Researcher: A methionine lies in the middle of this site, with both binder helices that face the target resting against it. The target comes from a putative Kocuria surface-exposed lipoprotein with an Ltp-like helix-turn-helix domain.

Its sequence is: MVANGANSNHDSNSGGNSQSSSSDGSGKSDDTPADYKAALKKGQSYAQTMNMSKQGIYNQLTSSVEQFTPEAAQYAIDHIDANWNENALKKAKDYQSQQNMSPEAVRTQLTSEIEGFTPEEADYAIQHLNG

The starting minibinder, 84 residues long, is: MEARRQALGLALYAAMQSVKLLYFSRLDDGDFTEADVEEGLRAMKRVYRRYRRLLREIDPEYDPSKVYRSSKNQFRNYVRRLRQ

Co-folded model of the target and the binder:
């Protein structure tokens, strides 16, 4: 079933017991609610594989598809380890190459409510898109 | 015409995002099979084919396959990470 999942690193997709979080000891590192940890794991994956912004990830986590609470989603975006400027640049390259958009149109798309990047992240992306 | 093509191209991009995020959410829930992965790939292909037909009629110079290929690559990379 999960060819490498059970043996792969510490993901929760290990089939059954993805619980590195089973804390039977003295409760050392497991005070964080389970839904917060789940939101963080999903948000981290979205940042890495979909090049999404913080706001975009928050919106996905709280969407009708995922239904995390605002608190869990906020915890996730506060703890994700990602280079948000680089994510904006990768999205900018998508829009430029896949939609033939000018840099100014790309800046507008990146800061739109659809993508949710900050003006600073969009500025970084446009600066590095042009060289 | 360019505005109409741009709107449909962006709609295709957004639809691919939605399909990927839906299946990522489901695949993360536990034991997935190759059939689950193929279902996601088929869903993306179906969306792509619908938009491709419309886009060809409006602007044959525009190549929507770039959106589709990029989305497939992201989906396969995500599945690979789940298997690691």
């Amino acid at each position: 079933m999960v060819a490498n999942g059970a043996n792969s690193n510490h993901d929760s997709n290990s089939g059954g017991n993805s619980q590195s979080s089973s804390s039977d000891g003295s409760g050392k590192s497991d005070d964080t609610p389970a839904d917060y940890k789940a939101a963080l794991k999903k948000g981290q994956s979205y940042a890495q594989t979909m090049n999404m912004s913080k706001q975009g990830i928050y919106n996905q986590l709280t969407s009708s598809v995922e239904q995390f609470t605002p608190e869990a989603a906020q915890y996730a975006i506060d703890h994700i380890d990602a280079n948000w400027n680089e994510n904006a640049l990768k999205k900018a390259k998508d829009y430029q190459s896949q939609q033939n958009m000018s840099p100014e149109a790309v800046r507008t798309q990146l800061t739109s409510e659809i993508e949710g990047f900050t003006p600073e992240e969009a500025d970084y992306a446009i600066q590095h898109l042009n060289g | 015409m360019e505005a109409r093509r741009q709107a449909l191209g962006l709609a295709l991009y957004a639809a691919m995002q939605s399909v990927k995020l839906l299946y990522f959410s489901r695949l993360d829930d536990g034991d997935f099979t190759e059939a689950d992965v193929e279902e996601g790939l088929r869903a993306m292909k179906r969306v792509y084919r619908r938009y491709r037909r419309l886009l060809r009629e409006i602007d044959p110079e525009y190549d929507p396959s770039k959106v589709y290929r990029s989305s497939k690559n992201q989906f396969r990379n995500y599945v690979r990470r789940l298997r690691q």

How should I read the outcomes?

Modeller: Every structure and every verdict on binding is a computer prediction, with nothing measured. The methionine is target Met50. Substitutions are always in the binder, and each design is compared with the parent sequence, the best one so far.

Researcher: What does Gln6Trp/Arg83Phe do?

Modeller: The predicted effect is strongly negative. In helix 1, Gln6 only grazes the target, whereas tryptophan rests on target Met101 and Ala105. Position 83 makes no lasting contact either way. Binder Leu10 leaves target Gln99 for Gln109, so the bulky ring may displace its neighbours.

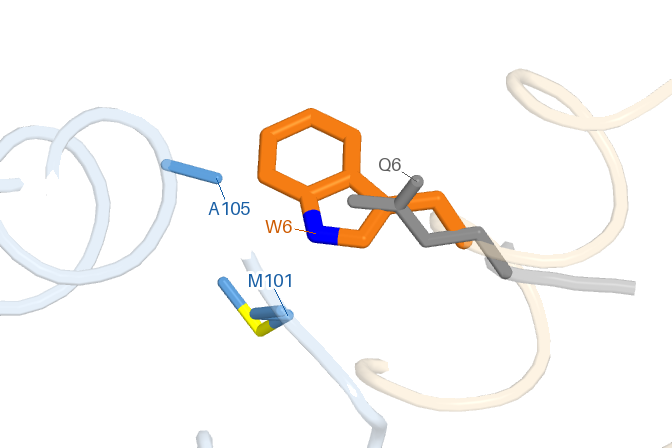
Gln6Trp near target Met101 and Ala105, with the old side chain gray, the new one orange and target residues blue. The close-ups each come from a single predicted structure, whose polar contacts are dashed; only those that persist from model to model count as bonds in the text.

Researcher: And Leu10Ala/Arg81Gln?

Modeller: That design is less likely to bind, by the model. Alanine gives up leucine's packing on target Tyr95 and Gln99. In helix 3, the shorter glutamine loses arginine's hydrogen bonds to target Ser45 and Gln48. Either loss could be responsible.

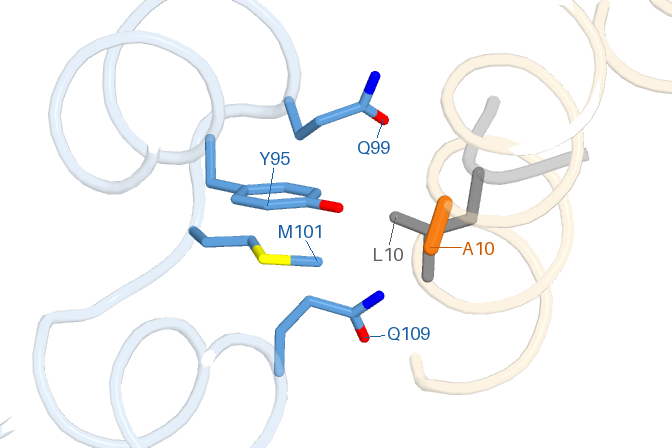
Leu10Ala with target Tyr95, Gln99, Met101 and Gln109.

Researcher: How does Gly9Tyr/Tyr62Gln fare?

Modeller: Its predicted effect is negative. Tyr9 packs on target Gln99 but lacks glycine's backbone hydrogen bond to it. In the binder's loop, Gln62 lets go of target Gln98 and Gln99, both hydrogen-bonded by the tyrosine.

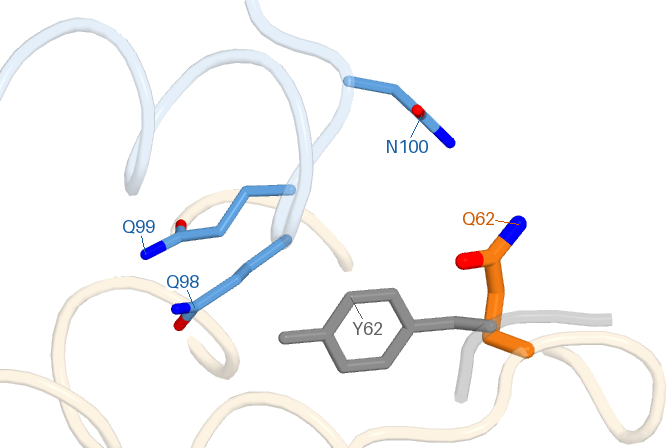
Tyr62Gln with target Gln98, Gln99 and Asn100.

Researcher: What about Tyr62His/Tyr78Phe?

Modeller: By the model, it is far less likely to bind. The smaller histidine only brushes that glutamine pair. In helix 3, Phe78 keeps target Ser45 but loses Thr49, so both ends of the interface give something up.

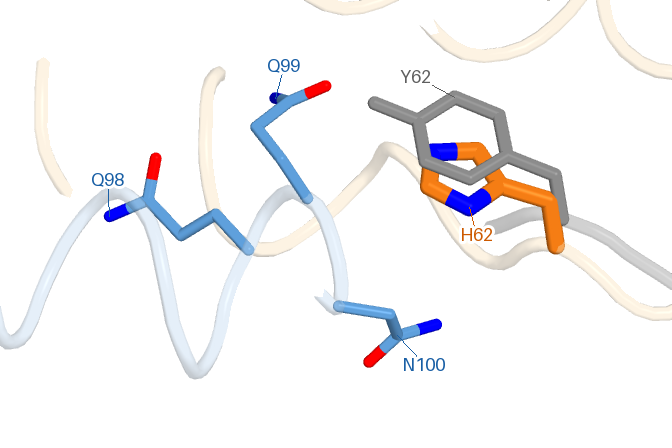
Tyr62His beside target Gln98, Gln99 and Asn100.

Researcher: Arg5Lys/Asp31Glu preserves both charges. What happens?

Modeller: The predicted effect is negative. Arg5 hydrogen-bonds to the backbone of target Gln99, while lysine finds no stable partner. Loop position 31 has none before or after. Charge alone apparently does not reproduce arginine's reach and geometry.

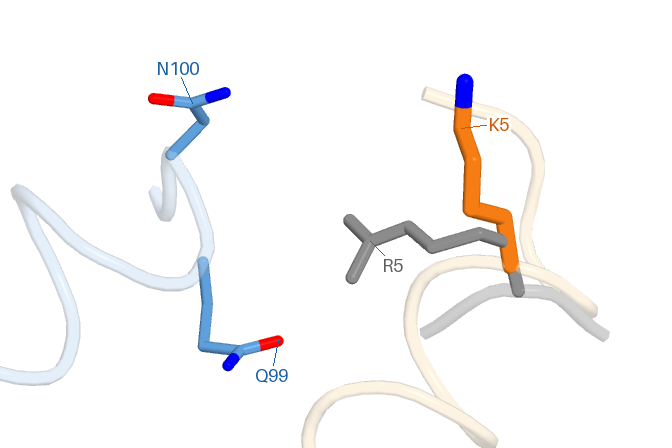
Arg5Lys near target Gln99 and Asn100.

Researcher: And Phe24Met/Val67Thr?

Modeller: This one is more likely to bind, by the model, and becomes the parent sequence. Met24 stays on target Met50, though it loses phenylalanine's contact with Tyr46. In helix 3, valine merely packs on target Gln98, whereas threonine hydrogen-bonds to Gln98 and Gln99. A hydroxyl plausibly suits those amides, but either substitution could supply the gain.

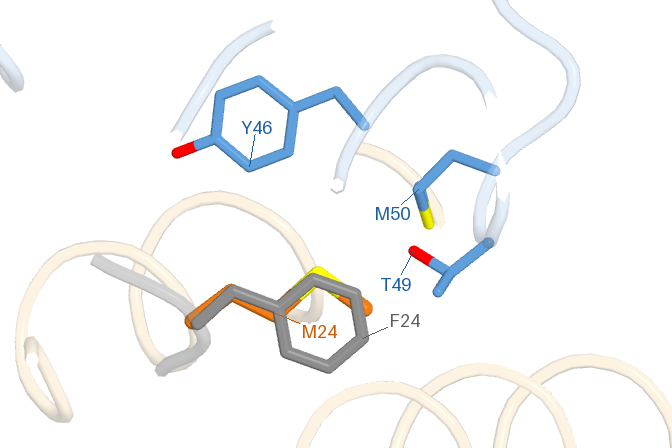
Phe24Met with target Tyr46, Thr49 and Met50.

Researcher: What comes of Leu21Phe/Ser70Thr/Tyr78Phe?

Modeller: A large negative predicted effect, with no reliable placement of the binder. In the parent sequence, Leu21 nestles among target Tyr46, Met50, Met52 and Gln60, Tyr78 lies on Ser45, Tyr46 and Thr49, and Ser70 skims Gln98. Phenylalanine may overfill the leucine's niche, though nothing isolates that.

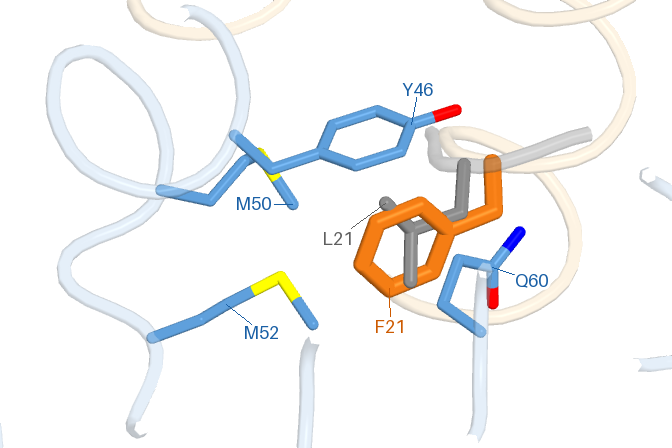
Leu21Phe among target Tyr46, Met50, Met52 and Gln60.

Researcher: And Gly9Glu/Arg81Ala?

Modeller: Binding is much less likely, by the model, and the docking is uncertain. Glutamate adds bulk and charge where Gly9's backbone meets target Gln99. Alanine cannot offer Arg81's hydrogen bond to target Gln48.

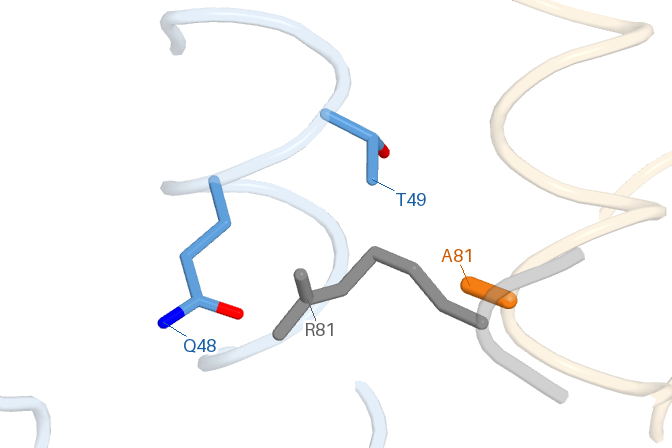
Arg81Ala near target Gln48 and Thr49.

Researcher: How about Leu10Met/Arg81Tyr?

Modeller: The predicted effect is negative and large. Met10 keeps leucine's contacts with target Tyr95 and Gln99, but Tyr81 trades the bond to target Gln48 for packing on Ser45. Binder Tyr13 also loses target Asp94, suggesting a wider disturbance.

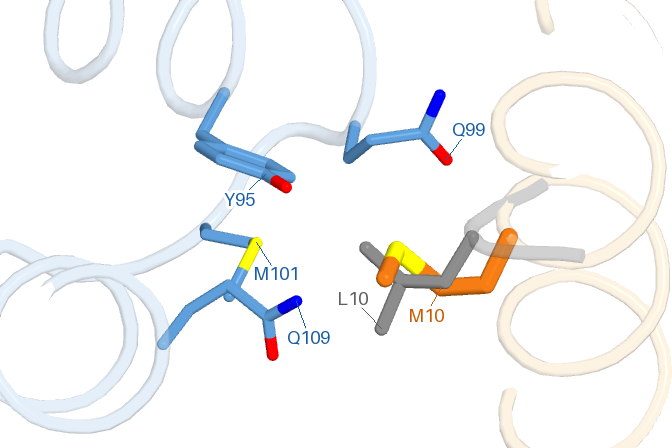
Leu10Met with target Tyr95, Gln99, Met101 and Gln109.

Researcher: What does Lys20Glu/Met24Gln give?

Modeller: A design less likely to bind, by the model. Both helix 1 positions still touch target Met50, so the contacts explain little. The more polar glutamine may cover a methionine poorly, or the charge reversal may matter.

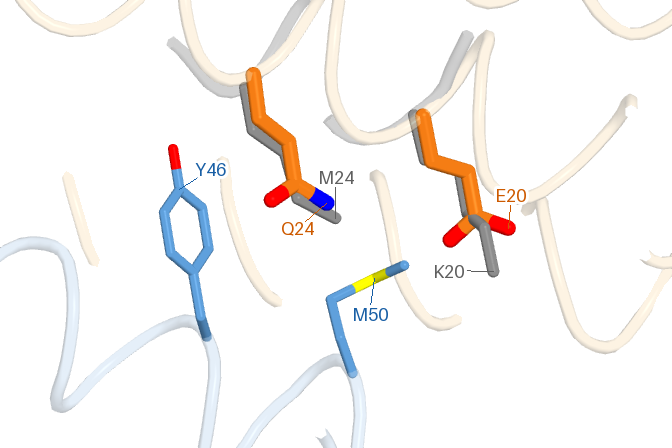
Met24Gln and Lys20Glu beside target Tyr46 and Met50.

Researcher: And Gly9Glu/Tyr13His/Lys66Tyr?

Modeller: Here the predicted effect is sharply negative, and no trustworthy complex emerges. Tyr13 in the parent sequence bonds to target Asp94 and packs on Tyr95, while Lys66 hardly reaches the target. Gly9Glu recurs with the same result, which casts suspicion on it without isolating it.

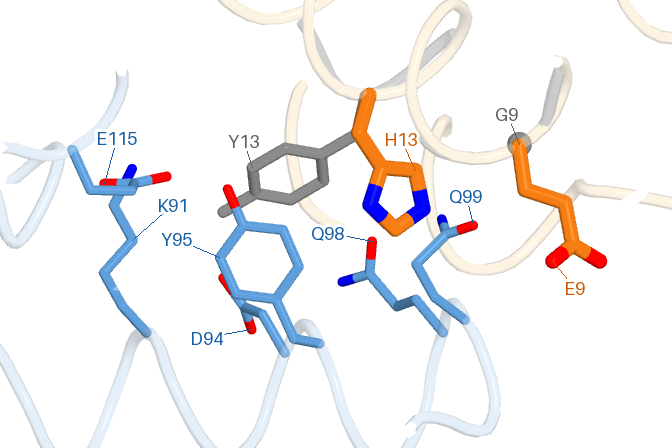
Tyr13His and Gly9Glu laid onto the parent's pose, near target Lys91, Asp94, Tyr95, Gln98, Gln99 and Glu115.

Researcher: What about Leu10Tyr/Leu22His?

Modeller: It is far less likely to bind, by the model, with no dependable arrangement. The leucines pack on target Tyr95 and Val65 respectively. Rigid, more polar rings may fit those spots badly, but there are no new contacts to check.

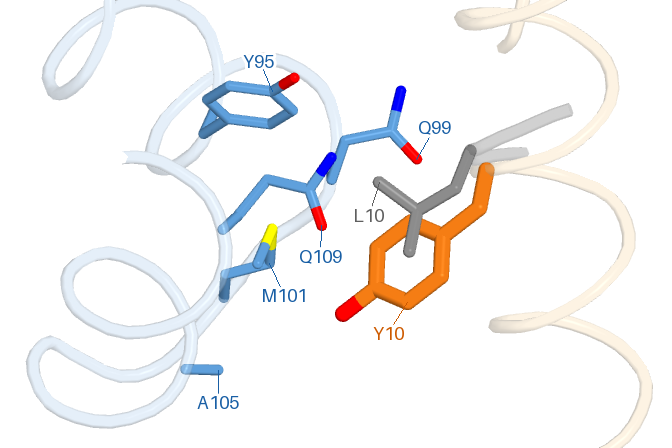
Leu10Tyr with target Tyr95, Gln99, Met101, Ala105 and Gln109.

Researcher: And Ser70Ile/Gln74Leu, in helix 3?

Modeller: The predicted effect is strongly negative. Ile70 packs on target Gln98, which serine only skims, but Leu74 loses glutamine's contact with target Met50 and scarcely meets Thr49. Hydrophobic side chains may be poor partners for this largely polar edge.

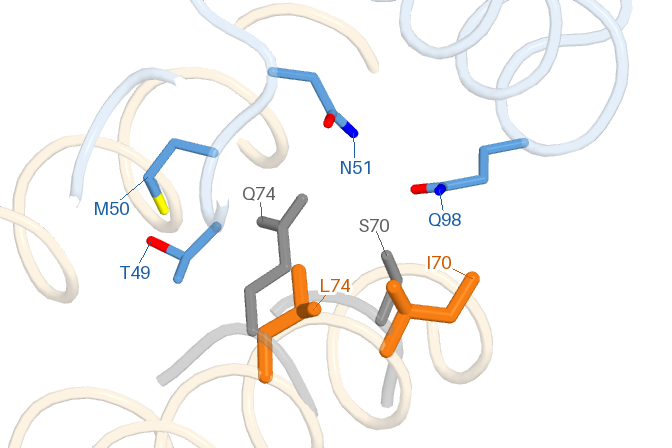
Gln74Leu and Ser70Ile near target Thr49, Met50, Asn51 and Gln98.

Researcher: How does Leu10Gln/Leu21Phe do?

Modeller: By the model, it is much less likely to bind, and its position is unresolved. Glutamine puts an amide where leucine meets the ring of target Tyr95. Phe21 again accompanies an uncertain complex, consistent with a tight niche beside target Met50.

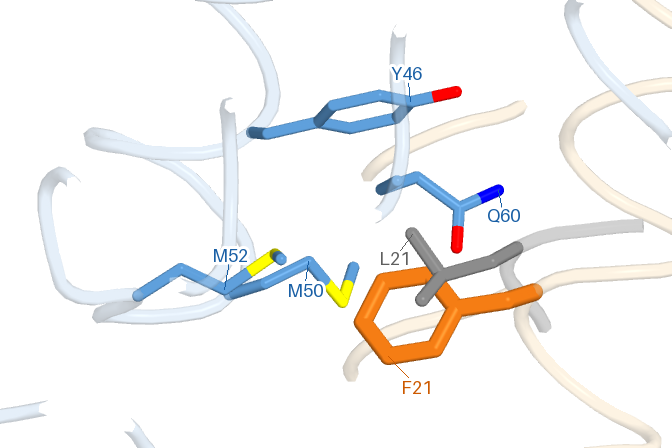
Leu21Phe against target Tyr46, Met50, Met52 and Gln60.

Researcher: And Arg5His/Leu10Phe?

Modeller: The predicted effect is heavily negative. His5 loses the bond to the backbone of target Gln99. Phe10 keeps target Tyr95 and adds Gln109, but binder Tyr13 comes off target Asp94, perhaps because the larger ring shifts the helix.

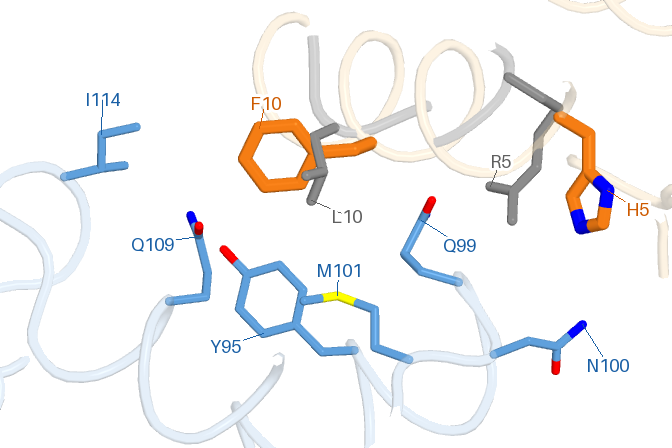
Leu10Phe and Arg5His with target Tyr95, Gln99, Asn100, Met101, Gln109 and Ile114.

Researcher: What happens with Tyr62Leu/Lys66Glu?

Modeller: Binding becomes less likely, by the model. Neither new side chain holds the target, so tyrosine's bonds to target Gln98 and Gln99 vanish, along with lysine's faint touch. Binder Arg5 loses its bond too.

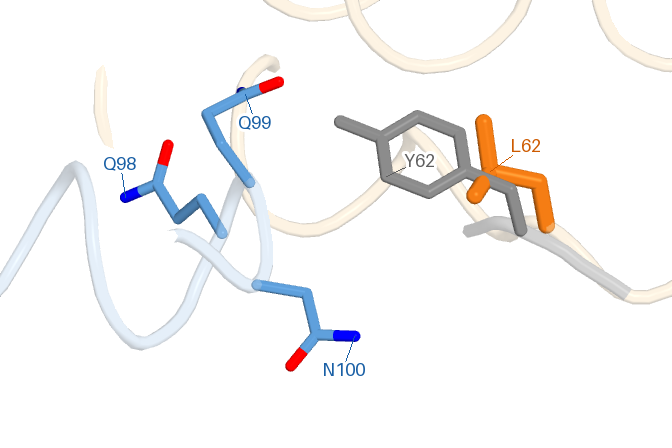
Tyr62Leu near target Gln98, Gln99 and Asn100.

Researcher: And Tyr13Thr/Tyr62Phe?

Modeller: The predicted effect is positive, making this the parent sequence. Thr13 gives up target Asp94, keeps Tyr95 and hydrogen-bonds to Gln99. Phe62 loses tyrosine's hydrogen bonds but packs on target Gln99, which glutamine, histidine and leucine do not manage. A six-membered ring may therefore matter more there than the hydroxyl. Binder Gln17 also gains a bond to target Lys91.

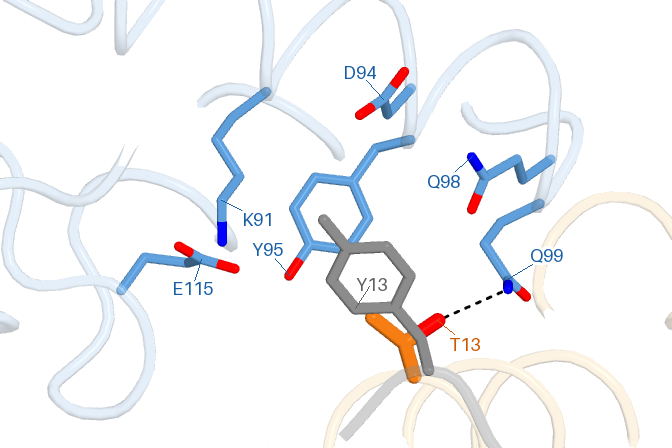
Tyr13Thr with target Lys91, Asp94, Tyr95, Gln98, Gln99 and Glu115.

Researcher: What about Leu22Arg/Asp28Met/Thr67Ile?

Modeller: It is more likely to bind, by the model, and is carried forward. Asp28 has no lasting contact, whereas methionine lies across target Lys42, Ser45 and Tyr46, plausibly covering their nonpolar parts. Arg22 loosens from target Val65, and Ile67 drops threonine's hydrogen bonds. The binder shifts: Thr13, Ala14 and Gln17 settle on target Ile114, while Arg5 and Gly9 release Gln99 and Leu10 leaves Tyr95. No single substitution can claim the gain.

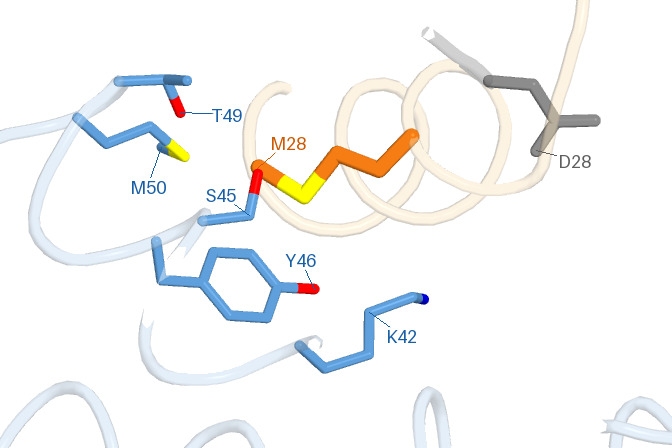
Asp28Met, with the old binder laid onto the new pose, beside target Lys42, Ser45, Tyr46, Thr49 and Met50.

Researcher: Which design is best overall?

Modeller: That last one, which differs from the start by Tyr13Thr/Leu22Arg/Phe24Met/Asp28Met/Tyr62Phe/Val67Ile. By the model it is far more likely to bind than the starting design, and its interface is confidently predicted.

Its sequence is: MEARRQALGLALTAAMQSVKLRYMSRLMDGDFTEADVEEGLRAMKRVYRRYRRLLREIDPEFDPSKIYRSSKNQFRNYVRRLRQ

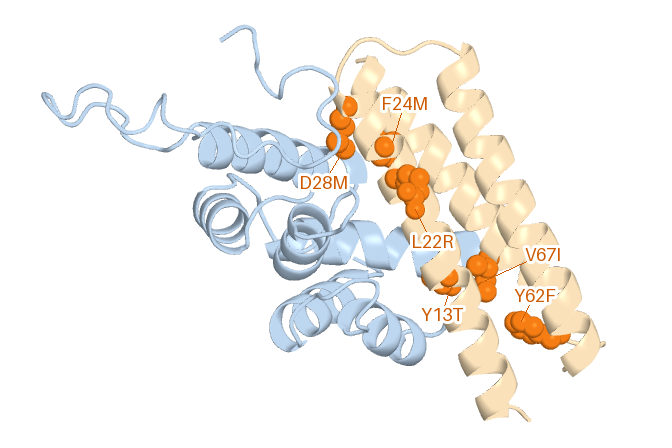
The whole final complex, with the target pale blue, the binder pale orange and side chains that differ from the start as orange spheres.

Researcher: So what does this target want from a binder?

Modeller: The predictions favor nonpolar cover around target Tyr46 and Met50, supplied by leucine at binder position 21 and flexible methionines at 24 and 28. Further along helix 1, Leu10, Thr13, Ala14 and Gln17 form a compact face against target Ile114.

Polar side chains hold the edges. Binder Asp29 forms a salt bridge with target Lys42, and Ser25 bonds to target Lys42 and Glu66. Binder Lys66, Ser70 and Asn73 engage the target's Gln98 and Gln99 pair. Binder Arg81 bonds to target Thr49 and Asn51, while Tyr78 packs on Thr49 and Met50.

The predictions argue against replacing Gly9, Leu10 or Arg81, putting phenylalanine at 21 or 78, or making 70 and 74 hydrophobic together. At 62 they favor tyrosine or phenylalanine, although that ring is not among the final contacts. Every substitution comes with companions, so these preferences are inferences from combinations.